A nanobody against a fungal CENP-V/GFA domain protein

The target was a CENP-V/GFA domain-containing protein from the Eurotiales, and the chain used may be just one domain of it. The site was made mostly of loops, with some helix and strand, and mixed glycine, proline and aromatic surfaces with charged side chains. All structures and binding effects described here were computed, not measured.

Target sequence: MSTSQKLQSALPYNGSCHCGFIQYVAVIPLPPVKALSPDQSMPSGARFYNCNCTTCRKMGYFHMRLPDAANQFFVLSPPDLESMSDYRCGSGHVQWLFCPKCGVRCFAAAGPWIKDEISRDLVDKAISPERFEGRERLSVWRMDPAVYLEMKTGYVSINALTIDQDQLHDQSLD

Starting nanobody: QVQLQESGGGLVQAGGSLRLSCAASGSTISNDFVGWYRQAPGKQREFVAISWDDGTTYAGSVKGRFTISRDNAKNTVYLQMNSLEPEDTAVYYCNVFEYPQYYWGQGTQVTVSA

Modelled complex:
Amino acid sequence: MSTSQKLQSALPYNGSCHCGFIQYVAVIPLPPVKALSPDQSMPSGARFYNCNCTTCRKMGYFHMRLPDAANQFFVLSPPDLESMSDYRCGSGHVQWLFCPKCGVRCFAAAGPWIKDEISRDLVDKAISPERFEGRERLSVWRMDPAVYLEMKTGYVSINALTIDQDQLHDQSLD
Amino acid sequence: QVQLQESGGGLVQAGGSLRLSCAASGSTISNDFVGWYRQAPGKQREFVAISWDDGTTYAGSVKGRFTISRDNAKNTVYLQMNSLEPEDTAVYYCNVFEYPQYYWGQGTQVTVSA
């Protein structure tokens, strides 16, 4: 019996800047949901969109929003967020974080960052397996799940162009 | 495989200066991010400075007082620490990022007395 047909399949994807200094994992529920506007309420799957504002066009940004970013987005490198470049514009609430060396825009965020550890199983899809050899727990930066949803002003948007491309082809993200 | 050894720590009065060194072996650091982090008792390790090519980035708390530099011929990175404050007391670690991993030294203690 095929009830609950629209279960999302959420798998981990590695992303990085061009030189590898910034490295992250996103757990992406697919197939994606279509959105007519970035203001649409939280969907059950990932949303992808282009924003036409000057900031996003000049940065070369292709937005990916995750339905539960606090539990689905983890920064593995660098070990401290302050070592990334942090561009602020408009209200100044959003950190547009990018690599200080190669300049690639990886993600934008606002909210309570915490250091945490995650299981290697979350990234065990054999993409850059040498990175995790011999380690069961990985140190990460993430949004604090206990606080992120309560803030109502929490925000994470990932530049989908920085997802490592061979993973996307394997998942048939056309 | 990359091995890092810090030196130059010690006890210094507030307002004083120290220069830390980090000698690398097992890999050439000229093409890598190299950096300094520190850990005070009971606190998490925190960022101090990084260097890549000719670029540098500093934590806000040390900007203007600390200077990272390196000598690629000696495969060594330095941290010049001026105008030291008691809050700078910590074990200082150097690291090298050689994609995809970070390599860390064992640390050198810096103690700044009031």
């Amino acid at each position: 019996m095929s009830t609950s047909q629209k279960l999302q399949s959420a798998l981990p994807y590695n992303g990085s800047c061009h030189c590898g200094f910034i490295q992250y994992v996103a757990v992406i529920p697919l197939p994606p949901v279509k959105a007519l506007s970035p203001d649409q309420s939280m969907p059950s799957g990932a949303r992808f969109y282009n924003c036409n504002c000057t900031t996003c066009r000049k940065m070369g940004y292709f937005h990916m929003r995750l339905p539960d970013a606090a539990n689905q987005f983890f920064v593995l490198s660098p070990p401290d967020l302050e070592s990334m470049s942090d561009y602020r514009c408009g209200s100044g609430h959003v950190q547009w974080l990018f690599c200080p060396k190669c300049g690639v825009r990886c993600f934008a965020a606002a909210g309570p960052w915490i250091k945490d550890e995650i299981s290697r199983d979350l990234v065990d899809k054999a993409i850059s397996p040498e990175r995790f050899e011999g380690r069961e727990r990985l140190s990460v930066w993430r949004m604090d799940p206990a606080v992120y949803l309560e803030m109502k002003t929490g925000y994470v948007s990932i530049n989908a162009l920085t997802i490592d491309q061979d993973q996307l082809h394997d998942q048939s993200l056309d | 495989q990359v091995q890092l050894q810090e030196s130059g720590g010690g006890l210094v009065q507030a307002g004083g200066s120290l220069r830390l060194s980090c000698a690398a072996s097992g890999s050439t650091i000229s093409n890598d991010f190299v950096g300094w982090y520190r850990q005070a008792p009971g606190k998490q390790r925190e960022f101090v400075a990084i260097s890549w090519d000719d670029g540098t980035t500093y934590a806000g708390s040390v900007k203007g007082r600390f200077t990272i530099s390196r000598d690629n011929a000696k495969n060594t990175v330095y941290l010049q620490m001026n105008s030291l404050e008691p809050e700078d007391t910590a074990v200082y670690y150097c690291n090298v990022f050689e994609y995809p991993q970070y390599y860390w030294g064992q640390g050198t203690q810096v103690t700044v007395s009031a």

Numbering runs sequentially along each chain, without an antibody scheme. In the starting model, CDR3 lay across target Gly20, Phe21 and Gln23, reaching Ser77 to Pro79 as well as Glu130 and Arg131. CDR1 and CDR2 gathered around target Lys101, which formed a salt bridge with binder Asp53, while the framework covered the stretch from target Pro79 to Ser83. Each mutant was made from, and compared with, the best design up to that point, called the working design.

The first mutant carried Pro100→Val in CDR3, where the proline had rested against target Glu130 and Arg131. It was a poorer predicted binder. No reliable pose emerged, so the valine's contacts were unknown. Proline restricts the backbone, and valine may have left the loop less well shaped for this surface.

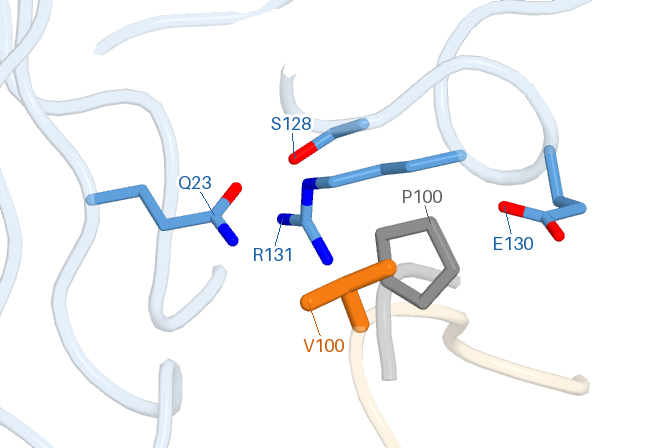
Binder Pro100→Val near target Gln23, Glu130 and Arg131, with the old side chain gray, the new one orange and target residues blue. Only one of the repeated predictions is pictured each time, with dashes for its possible hydrogen bonds; the text goes by what most predictions agree on, which may be fewer bonds.

Next door, Tyr99→Thr replaced a CDR3 ring that had lain on target Gly20 and Gln23. The edit was computed to be unfavorable, and the binder could not be placed with confidence. Glycine leaves backbone exposed for a flat ring to cover, which a short, branched threonine would probably do less well.

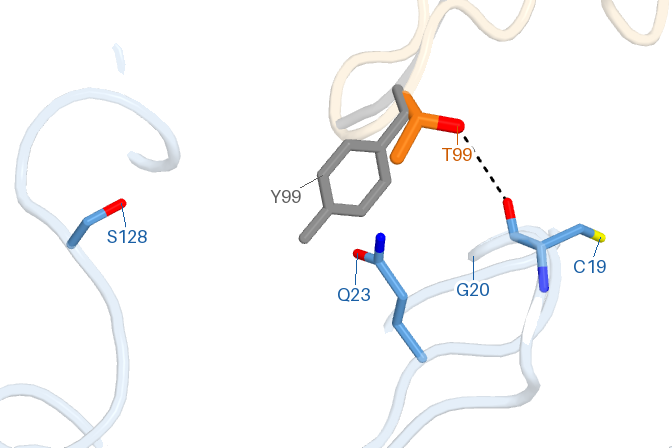
Binder Tyr99→Thr beside target Cys19, Gly20 and Gln23.

Tyr99→Pro removed the same ring, this time along with Ala59→Leu in CDR2, where the alanine had only grazed target Glu82. The pair was predicted to be severely damaging and gave no trustworthy pose. Proline could have both uncovered Gly20 and bent CDR3, although the bulkier leucine may have shared the blame.

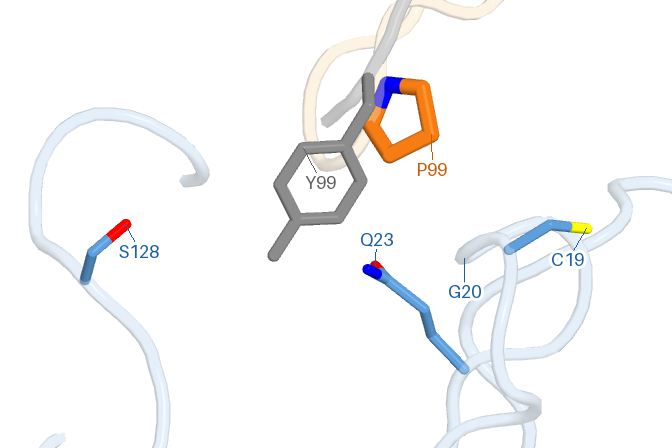
Binder Tyr99→Pro with target Cys19, Gly20 and Gln23.

Two CDR3 edits, Phe97→Tyr and Tyr102→Phe, added a hydroxyl to one ring and took it from another. Phe97 had packed against target Gly20 and Phe21, while Tyr102 had hydrogen-bonded to Ser77 and leaned on Pro78 and Pro79. This mutant was predicted to destabilize the complex, and its pose was uncertain. Phenylalanine has no side-chain group for the bond to Ser77, and a hydroxyl at 97 may have suited its nonpolar surroundings badly. The two effects could not be separated.

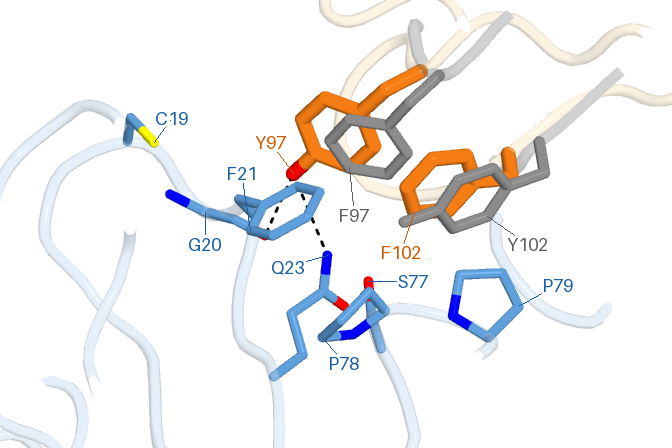
Binder Phe97→Tyr and Tyr102→Phe with target Gly20, Phe21, Ser77, Pro78 and Pro79.

Ala59→His, again at the fringe of target Glu82, came with Gln101→Asp in CDR3. The glutamine had hydrogen-bonded to the backbone of target Glu130 and packed against Arg131. The result was a much poorer predicted binder with no dependable pose. Aspartate is shorter and would bring negative charge toward target Glu130 and Glu133, but crowding by the histidine was also possible.

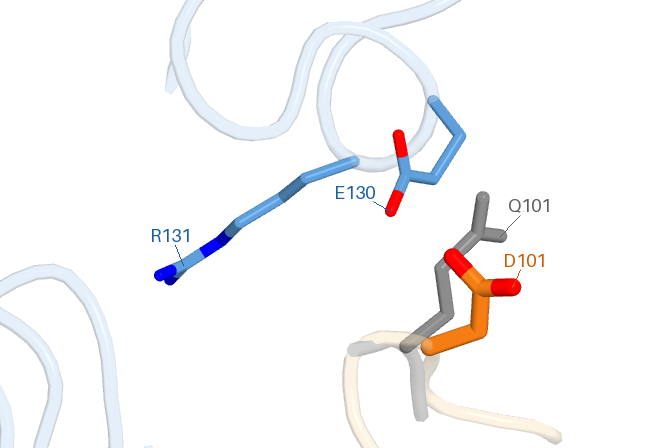
Binder Gln101→Asp, laid onto the earlier design's pose, near target Glu130 and Arg131.

In CDR2, Trp52→Val exchanged an indole that had covered the target's Pro100 and Lys101. On its own, this edit was computed to be strongly unfavorable, leaving the binding mode unresolved. Aromatic faces pack well on proline rings and the aliphatic stem of lysine, and valine was presumably too small to do the same.

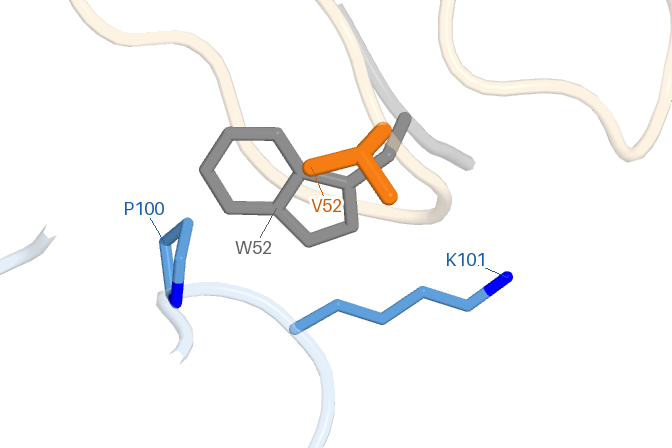
Binder Trp52→Val, superimposed on the earlier design's pose, beside target Pro100 and Lys101.

Phe33→Trp in CDR1 and Phe97→Met in CDR3 altered two rings that shared target Phe21, the first also touching Lys101 and the second Gly20. The combination was predicted to be highly damaging, and the model did not settle on a pose. Tryptophan may have been too large for the space, or flexible methionine a poor substitute for a flat ring.

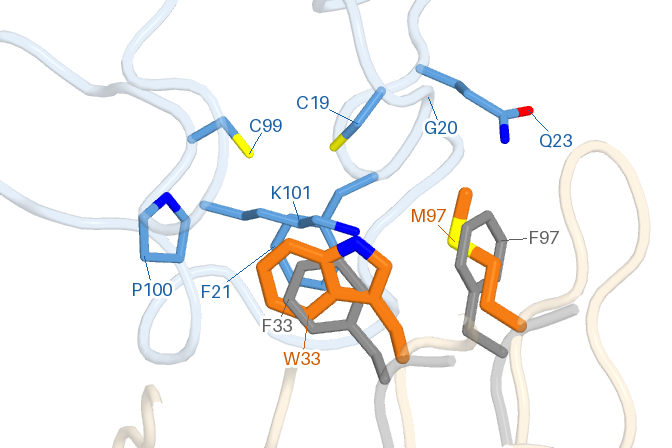
Binder Phe33→Trp and Phe97→Met around target Gly20, Phe21 and Lys101.

The next mutant combined Trp52→Lys, facing target Pro100 and Lys101, with Pro100→Gln, at the binder's contact with Glu130 and Arg131. These edits were predicted to destabilize the complex greatly, and no convincing pose was found. Both positions had already proved sensitive singly. Here a positive charge near target Lys101 may have added repulsion to the loss of two rings.

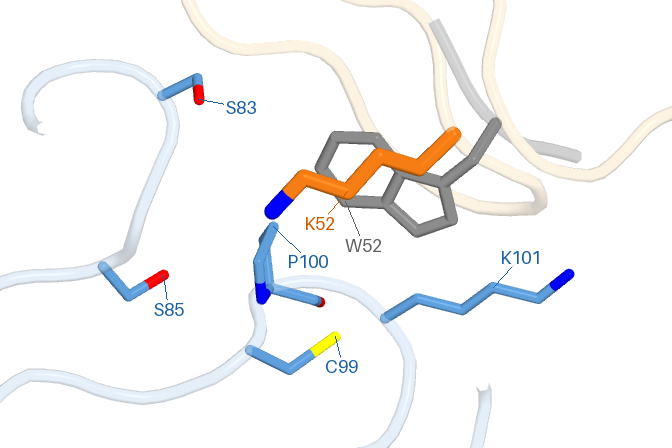
Binder Trp52→Lys, placed on the earlier design's pose, near target Pro100 and Lys101.

Trp52→Tyr and Tyr99→Phe each swapped one aromatic for another, the first over target Pro100 and Lys101, the second over Gly20 and Gln23. Together they were predicted to be damaging, with too uncertain a pose for contacts to be read. This mutant alone could not show which edit was responsible.

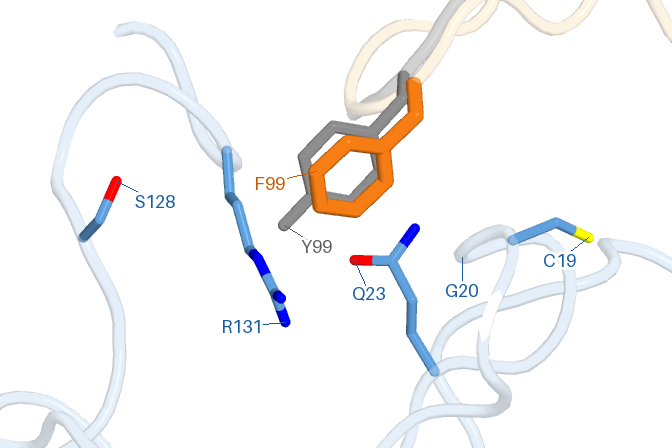
Binder Tyr99→Phe near target Gly20, Gln23 and Arg131.

Trp52→Tyr was then paired with Gln101→Leu, which replaced the amide bonded to the target's Glu130 backbone. This was a better predicted binder and became the working design. Tyr52 still covered target Pro100 and Lys101, and binder Asp53 gained packing against that lysine. Leu101 gave up the hydrogen bond and lay against target Glu133, perhaps on its aliphatic stem. Neither edit could be credited alone, but the acceptance of Tyr52 pointed to Tyr99→Phe as the likelier problem in the previous mutant.

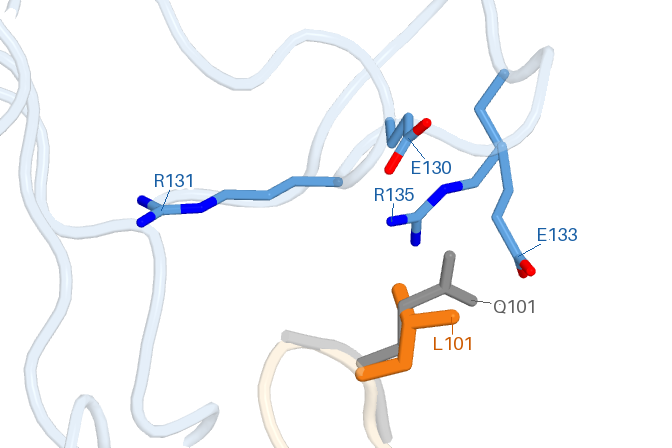
Binder Gln101→Leu among target Glu130, Arg131 and Glu133.

Leu101→Arg and Tyr102→Ile followed, changing the contact with target Glu133 and the ring that bonded to Ser77 and covered Pro78 and Pro79. The pair was computed to be very unfavorable and could not be positioned reliably. Isoleucine offers neither a ring nor a polar group, and arginine, despite the nearby glutamates, may have been repelled by target Arg131.

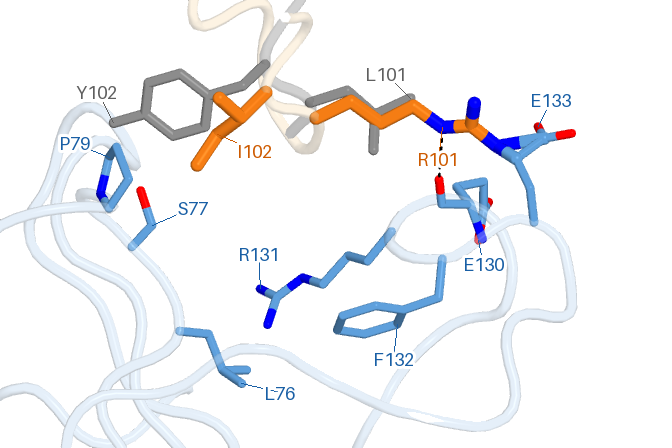
Binder Leu101→Arg and Tyr102→Ile with target Ser77, Pro79, Arg131 and Glu133.

In CDR1, Asn31→Gly came with Asp32→Leu. Asn31 had bonded through its backbone to target Lys101, while Asp32 had no persistent target contact. The mutant was predicted to stabilize the complex, and both edits were carried forward. Gly31 only brushed Lys101, Leu32 made no steady contact, and binder Pro100 lost its packing on target Arg131. The contacts did not explain the gain, which may have come from the shape of the loop.

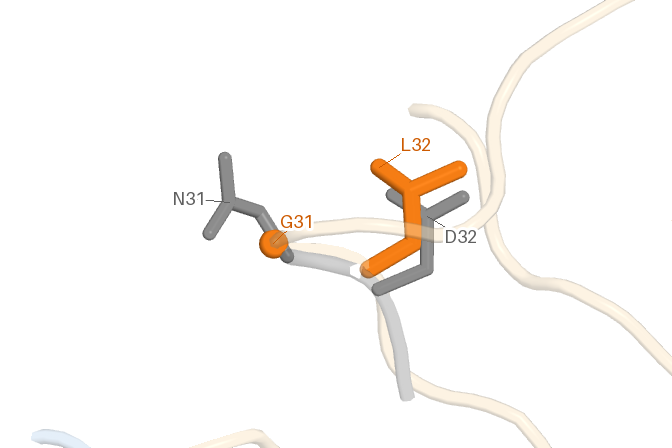
Binder Asn31→Gly and Asp32→Leu, with no target residue close enough to be drawn.

Tyr52→Trp restored the original ring over target Pro100 and Lys101, while Phe97→Thr shortened the side chain on Gly20 and Phe21. This was a far poorer predicted binder, and its pose shifted. Trp52 kept both contacts, but Thr97 left its patch and barely reached target Ser77 and Pro79. Binder Tyr99 picked up target Leu76, and Pro100 picked up Arg131 and Phe132, while Gly60 lost its backbone bond to Glu82 and Tyr102 lost Pro78. Since tryptophan had served at the start, removing Phe97 was the likelier cause.

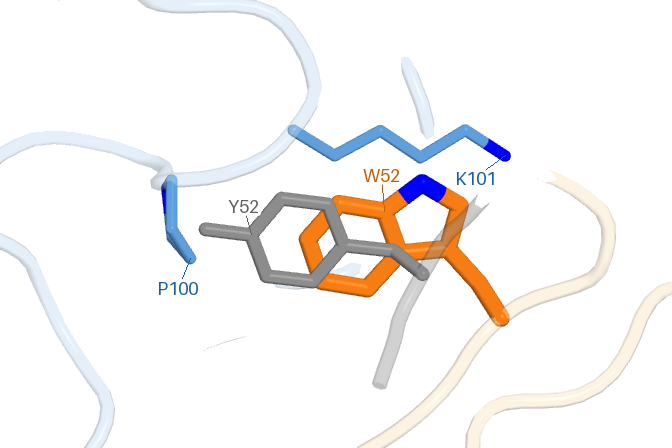
Binder Tyr52→Trp beside target Pro100 and Lys101.

Tyr102→His changed only the ring that met target Ser77, Pro78 and Pro79. It was predicted to be highly advantageous and entered the working design. His102 kept the hydrogen bond to Ser77 and the packing on Pro79, though not Pro78. Binder Pro100 regained target Arg131, while Tyr37 lost contact with Asp80 and Tyr99 with Gln23. A more compact ring that could still hydrogen-bond may have let CDR3 seat better.

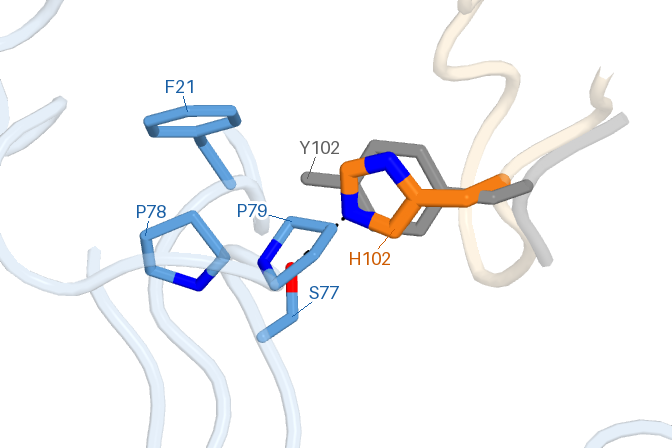
Binder Tyr102→His with target Phe21, Ser77, Pro78 and Pro79.

Tyr99→Lys and Pro100→Tyr replaced the ring on target Gly20 and the proline that packed on Glu130 and Arg131, its backbone now bonded to Gln23. The pair was predicted to destabilize the complex severely, and no credible pose remained. Losing both the flat cover and the backbone restraint probably disrupted the loop.

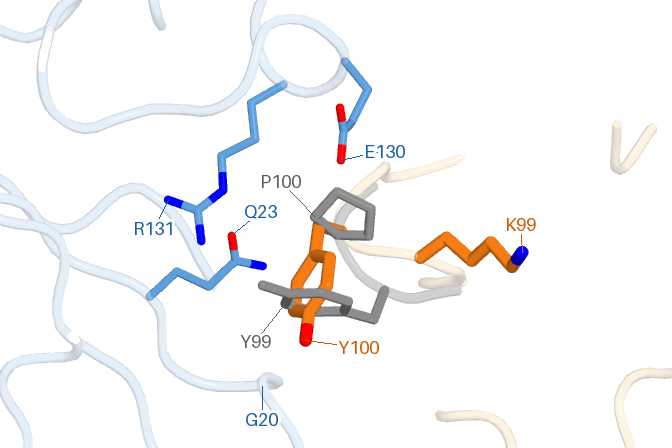
Binder Tyr99→Lys and Pro100→Tyr, overlaid on the earlier design's pose, near target Gly20, Gln23, Glu130 and Arg131.

The best design overall carried Asn31→Gly, Asp32→Leu, Trp52→Tyr, Gln101→Leu and Tyr102→His. It was a far better predicted binder than the start, with a confidently modelled interface in which Gly31 made the backbone bond to target Lys101.

Final nanobody: QVQLQESGGGLVQAGGSLRLSCAASGSTISGLFVGWYRQAPGKQREFVAISYDDGTTYAGSVKGRFTISRDNAKNTVYLQMNSLEPEDTAVYYCNVFEYPLHYWGQGTQVTVSA

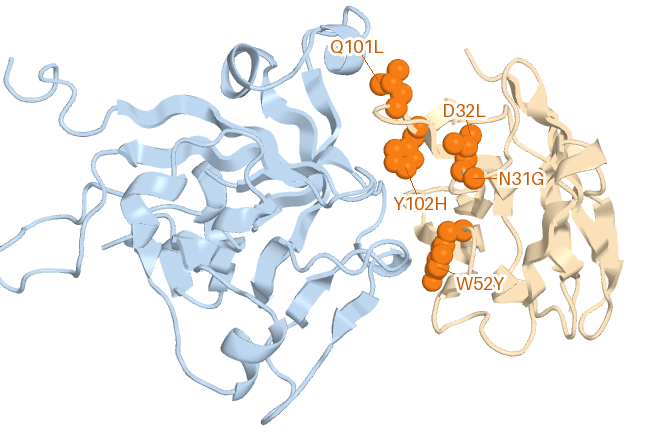
The final complex, with the target pale blue, the binder pale orange and the side chains that differ from the start as orange spheres.

For this target, the predictions favored aromatic cover of the Gly20 and Phe21 patch by binder Phe33, Phe97 and Tyr99, followed by proline at 100. They favored tyrosine or tryptophan at 52 over target Pro100 and Lys101, with Asp53 supplying the salt bridge. The clearest single gain was histidine at 102, a small polar ring that bonded to target Ser77 and packed on Pro79. Uncharged leucine suited 101, and glycine and leucine suited 31 and 32, though these were only tested in pairs. Framework Tyr37, Phe47, Gly60 and Trp104 held the stretch from target Pro79 to Ser83 and were never varied. The predictions argued against replacing the central rings or the proline and, less surely because the edits came in pairs, against charge at 52 or 101, bulk at 59, and a side chain at 102 that cannot hydrogen-bond.